# Side-chain replacements in a minibinder against alkaline shock protein 23

The starting design was an 83-residue minibinder, modelled with its first two helices and the loop between them lying against a largely helical surface of alkaline shock protein 23 from Bacillota.

Target sequence: MINNSGTDIAESVIIVKIAQTVALFDTVRLTKKKKAVKLSDGGRLKTVEIFLDINYNIVIPEVASKIQKAVAKVLEKELDIVMDSIDVTVVGVNIEKLGTE

Starting design: SDYDVYFMIARFLKKLSEHKNLSEKIKRHALTMTYETQQDMRNYLAKAKANGIELPEEVLKEFDKSFDQLDQAVEILEKKLAQ

On binder helix 1, D4 formed a salt bridge with target K32, while I9, F12, L13 and L16 made a nonpolar stripe over target I9, I15, V16, A19 and Q20. Binder H19 and L22, in the loop, and I26, on helix 2, gathered around target I9. Further along helix 2, H29 met target L79, M33 lay across target V13, V16, K17 and Q20, and E36 and T37 made polar contacts with target K17 and Q20, respectively.

All structures were predicted, and every outcome was computed from their interfaces rather than measured. Each design was compared with the working design, the best one up to that point.

## 1. T37S

Replacing T37 with serine on binder helix 2 made the modelled interaction much stronger. Threonine had hydrogen-bonded to target Q20, whereas serine only grazed that residue, so the contacts did not explain the gain. Serine keeps the hydroxyl but lacks the branching methyl group, which may have eased the fit of the helix. T37S was carried forward.

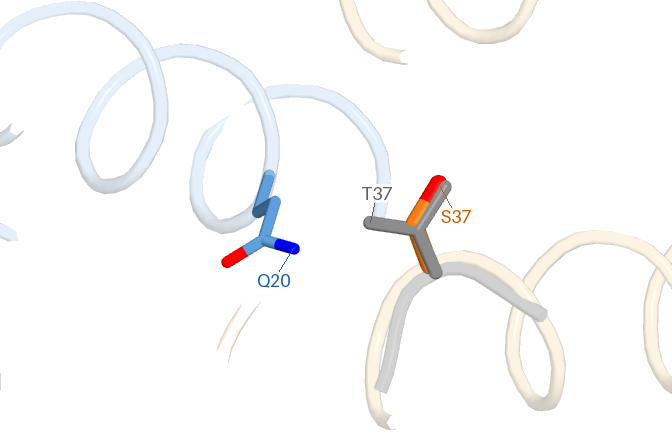
T37S beside target Q20, with the old side chain in gray, the new one in orange and target residues in blue. Each close-up shows one of several predicted models, with close polar atoms joined by dashes; some don't hold up in repeat predictions, and the text doesn't count them.

## 2. H19W

With H19W in the binder's connecting loop, the design underperformed badly in silico. Histidine had rested against target I9, but the tryptophan variant could not be placed reliably on the target. The larger, less polar ring may have suited this site poorly. H19 was kept.

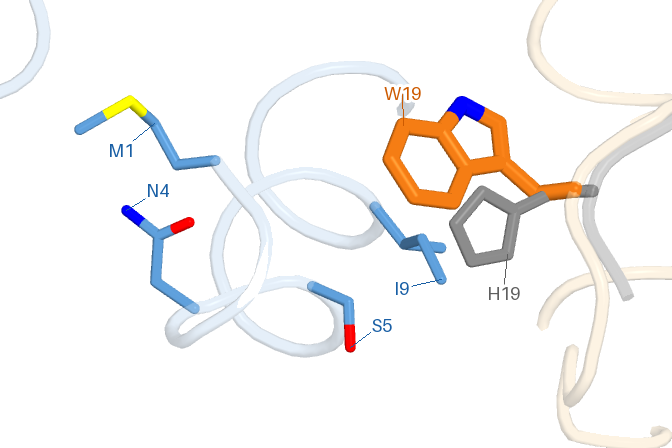
H19W with target M1, N4, S5 and I9.

## 3. S37A

The modelled interface deteriorated sharply when S37 on binder helix 2 became alanine. Both side chains only brushed target Q20. Elsewhere, binder V5 gained contact with target A23, and binder L16 lost contact with target I9. Small size alone was evidently insufficient, suggesting that the serine hydroxyl mattered even without a steady hydrogen bond to the target. Serine stayed.

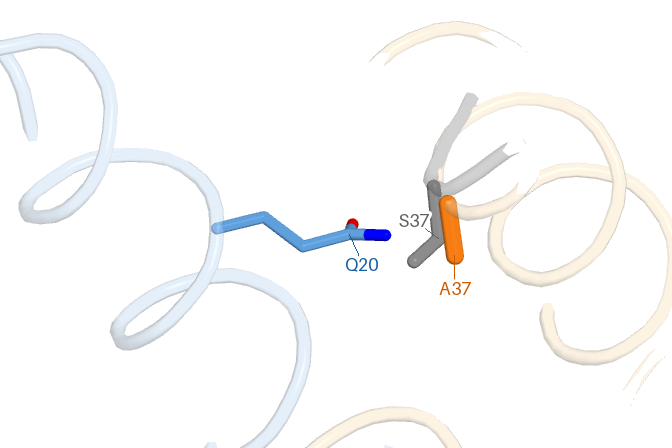
S37A next to target Q20.

## 4. V5Y

V5Y, on binder helix 1, gave a much weaker modelled interaction. Valine had made only glancing contact with target A19 and A23, and with tyrosine no dependable arrangement of the complex emerged. A bulky aromatic ring probably lacked room against this face of the target helix. The replacement was dropped.

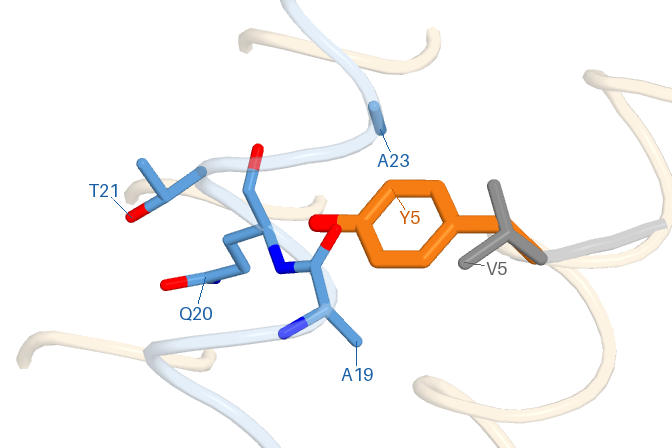
V5Y laid onto the earlier design's pose, with target A19, Q20, T21 and A23.

## 5. H29I

The design carrying H29I on binder helix 2 outperformed the working design by a wide margin in silico. Isoleucine lay against target L79, as histidine had, and binder F12 regained the contact with target I15 seen at the start. An aliphatic side chain plausibly complemented the leucine better than a polar imidazole did. H29I joined T37S in the working design.

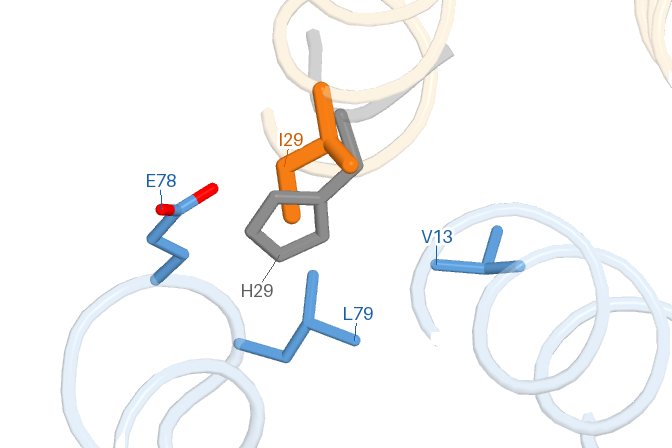
H29I with target V13, E78 and L79.

## 6. K20E

Replacing K20 with glutamate in the binder loop left the modelled interaction essentially unchanged. Neither residue held a persistent contact with the target, which probably explains why reversing the charge mattered so little. The working design retained K20.

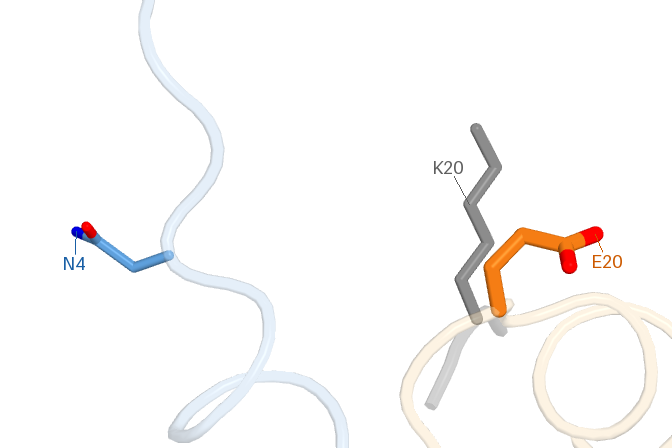
K20E shown with target N4.

## 7. S1Y

At the binder's N-terminus, S1Y weakened the modelled interaction. Serine had skimmed target R29 and K32, whereas tyrosine settled against target D26. Binder D2 gained contact with target R29 and a salt bridge to target K32, but binder M33 no longer packed against target Q20. The added contacts near the terminus may have come at the expense of the fit elsewhere. S1Y was not kept.

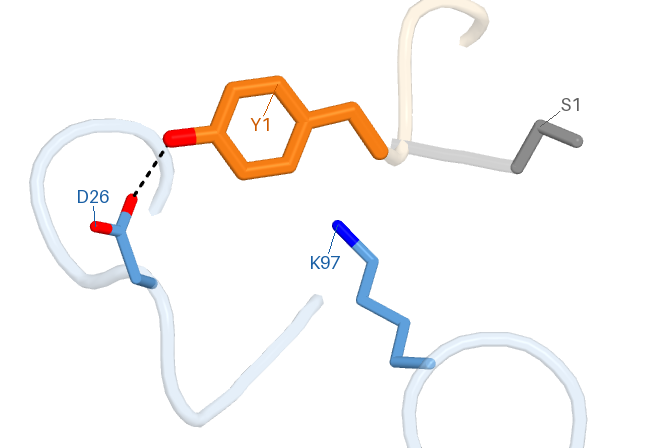
S1Y with target D26 and K97, the old binder laid onto the new pose.

## 8. M33E

When M33 on binder helix 2 became glutamate, the modelled interface deteriorated severely. Methionine had spanned target V13, V16, K17 and Q20, with a backbone-mediated hydrogen bond to Q20. The variant had no well-defined position on the target. Burying a carboxylate against the valines would probably cost more than pairing with target K17 could repay. Methionine was retained.

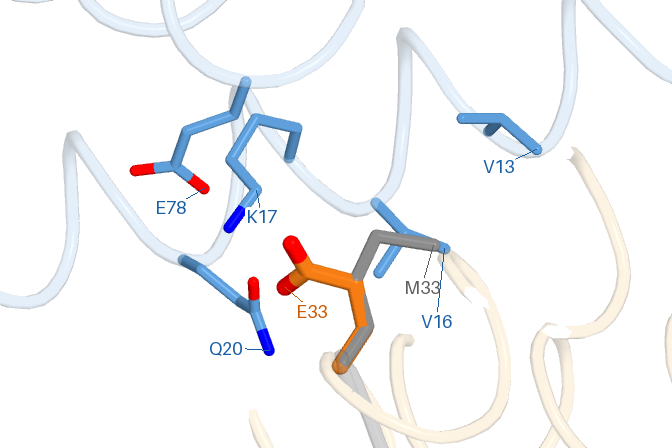
M33E laid onto the earlier design's pose, with target V13, V16, K17, Q20 and E78.

## 9. E36D

The E36D design, altered on binder helix 2, underperformed in silico. Glutamate had formed a salt bridge with target K17, despite lying near the like charge of target E78. Aspartate lost that bridge and only brushed target Q20. It carries the same charge but is one methylene shorter, so reach appeared to matter. E36 remained.

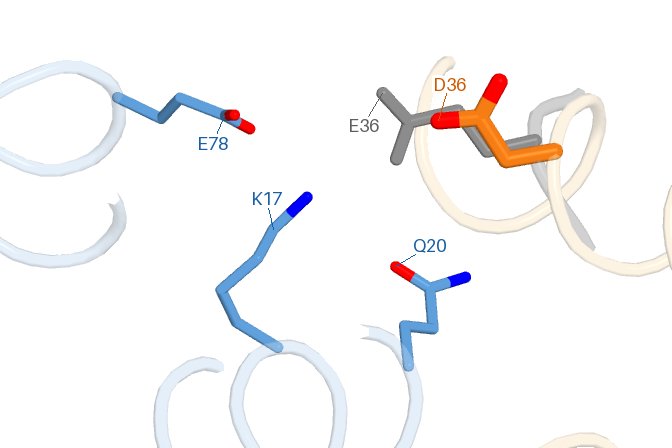
E36D with target K17, Q20 and E78.

## 10. M33F

The modelled interaction got weaker with M33F on binder helix 2. Phenylalanine preserved the contacts with target V13, V16 and K17 and the backbone hydrogen bond, but leaned on target L79 in place of Q20. Binder S1 also picked up target E101. The setback was smaller than with glutamate, consistent with a nonpolar site that accommodates a flexible chain better than a rigid ring. The working design was unchanged.

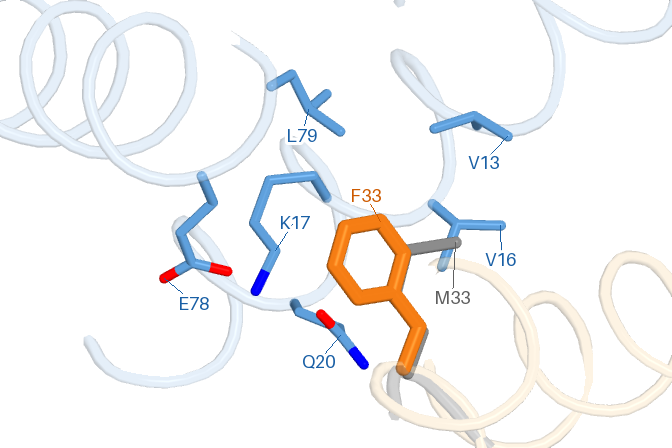
M33F with target V13, V16, K17, Q20, E78 and L79.

## 11. K25R

K25R, early in binder helix 2, performed about as well as the working design in silico. Lysine had lightly touched target L79 and D80, while arginine hydrogen-bonded to the backbone of target L79. Such a bond at the rim of an interface may do little more than replace one to water. The replacement was not carried forward.

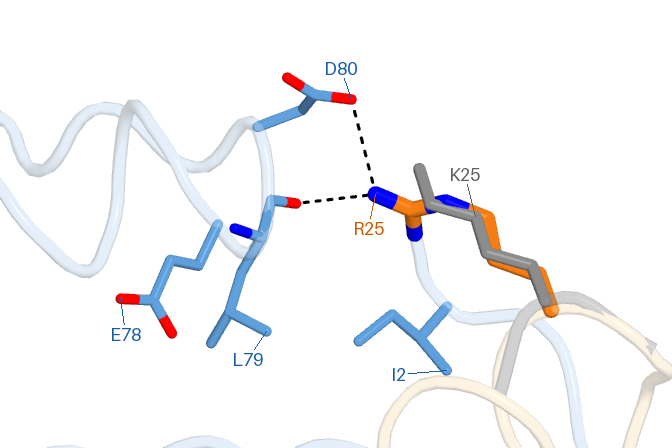
K25R with target I2, E78, L79 and D80.

## 12. E36R

Exchanging E36 for arginine on binder helix 2 caused the modelled interface to deteriorate. The repulsive pairing with target E78 disappeared, but so did the salt bridge with target K17, and arginine made only marginal contact with target Q20 and L24. Binder M33 also lost its packing against target Q20. Together with E36D, this suggested that reaching the lysine was worth the nearby like charge. Glutamate was kept.

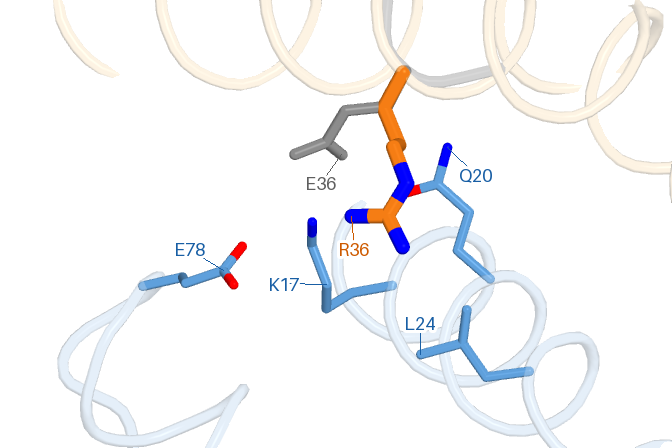
E36R with target K17, Q20, L24 and E78.

## 13. H19F

The loop replacement H19F made the modelled interaction far weaker. Phenylalanine sat against target I9 just as the binder's histidine had, so the contacts offered no explanation. Since tryptophan also fared poorly, the compact size or polar nitrogens of histidine may have been important. H19 again stayed.

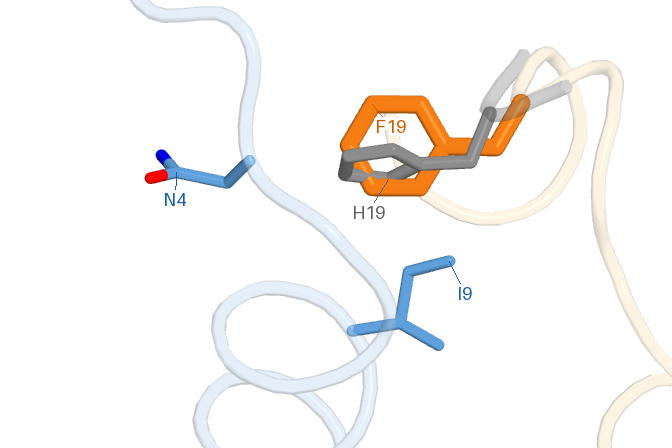
H19F with target N4 and I9.

## 14. L13R

With L13R on binder helix 1, the design greatly underperformed in silico. Leucine had covered target V16, and the arginine variant yielded no trustworthy model of the complex. A long, charged side chain was probably hard to accommodate in the middle of the nonpolar stripe. The replacement was discarded.

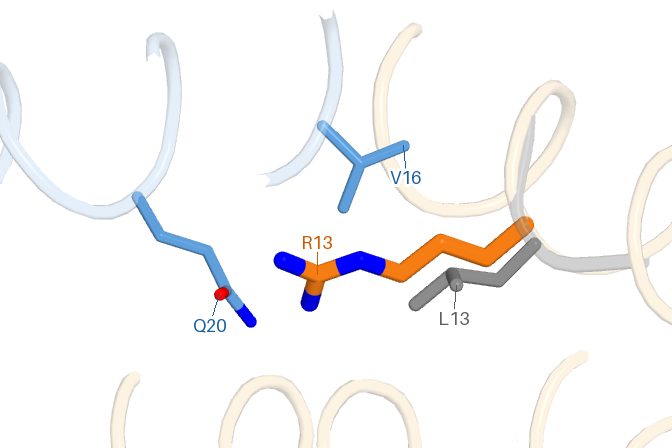
L13R laid onto the earlier design's pose, with target V16 and Q20.

## 15. S37D

Aspartate in place of S37 on binder helix 2 brought a large deterioration in the modelled interface. Serine had been in light contact with target Q20, whereas the placement of the variant was uncertain. A charge here may have been costly to shield from water. With threonine and alanine also well behind serine, the position seemed to favor a small, neutral, polar residue. S37 was retained.

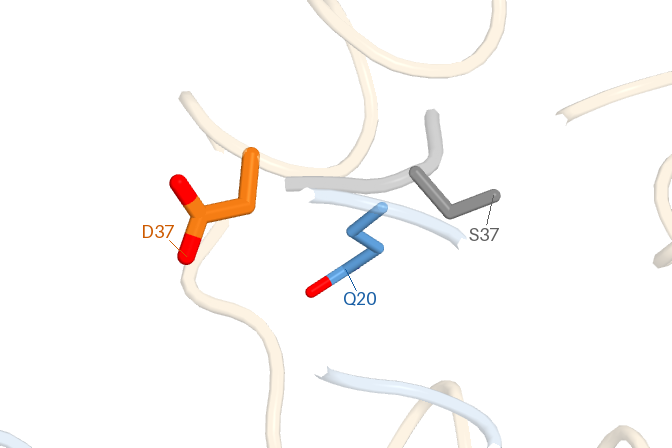
S37D laid onto the earlier design's pose, with target Q20.

## 16. F12I

The modelled interface improved when F12 on binder helix 1 became isoleucine. Phenylalanine had contacted target I15 and V16, while isoleucine kept V16 and met target S12 instead of I15. Binder D2 gained contact with target R29, and binder M33 ceased to pack against target Q20. The smaller nonpolar side chain may have let the helices sit together more comfortably. F12I was carried forward.

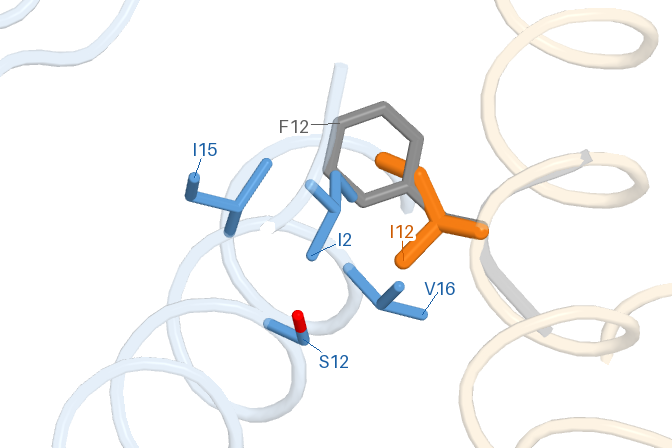
F12I with target I2, S12, I15 and V16.

## Final design and target preferences

The best design combined T37S, H29I and F12I. It far outperformed the starting design in silico, and its interface was predicted with confidence.

Final design: SDYDVYFMIARILKKLSEHKNLSEKIKRIALTMTYESQQDMRNYLAKAKANGIELPEEVLKEFDKSFDQLDQAVEILEKKLAQ

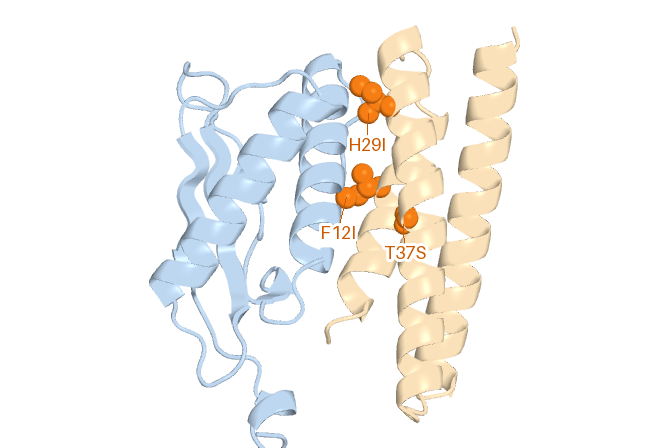
The whole final complex, with the target in pale blue, the binder in pale orange and the side chains that differ from the start as orange spheres.

The predictions favored an aliphatic binder surface over target V13, V16 and L79, with isoleucine at binder positions 12 and 29, leucine at 13 and methionine at 33. Aromatic rings did less well at 12, 29 and 33, and the charged residues tried at 13 and 33 were strongly disfavored. Around target I9, the final model retained binder L16, H19, L22 and I26. Of these, only H19 was varied, and histidine was much preferred to larger aromatics.

Among the binder's polar positions, the predictions favored glutamate at 36, long enough to reach target K17, and serine at 37, beside target Q20. Binder D4 and I9 kept their contacts but were not tested. Tyrosine was best avoided at binder position 1 and especially at 5, while the replacements at 20 and 25 made little difference. Overall, the modelled target favored moderately sized nonpolar side chains at the center of the interface, flanked by polar residues of suitable length and charge.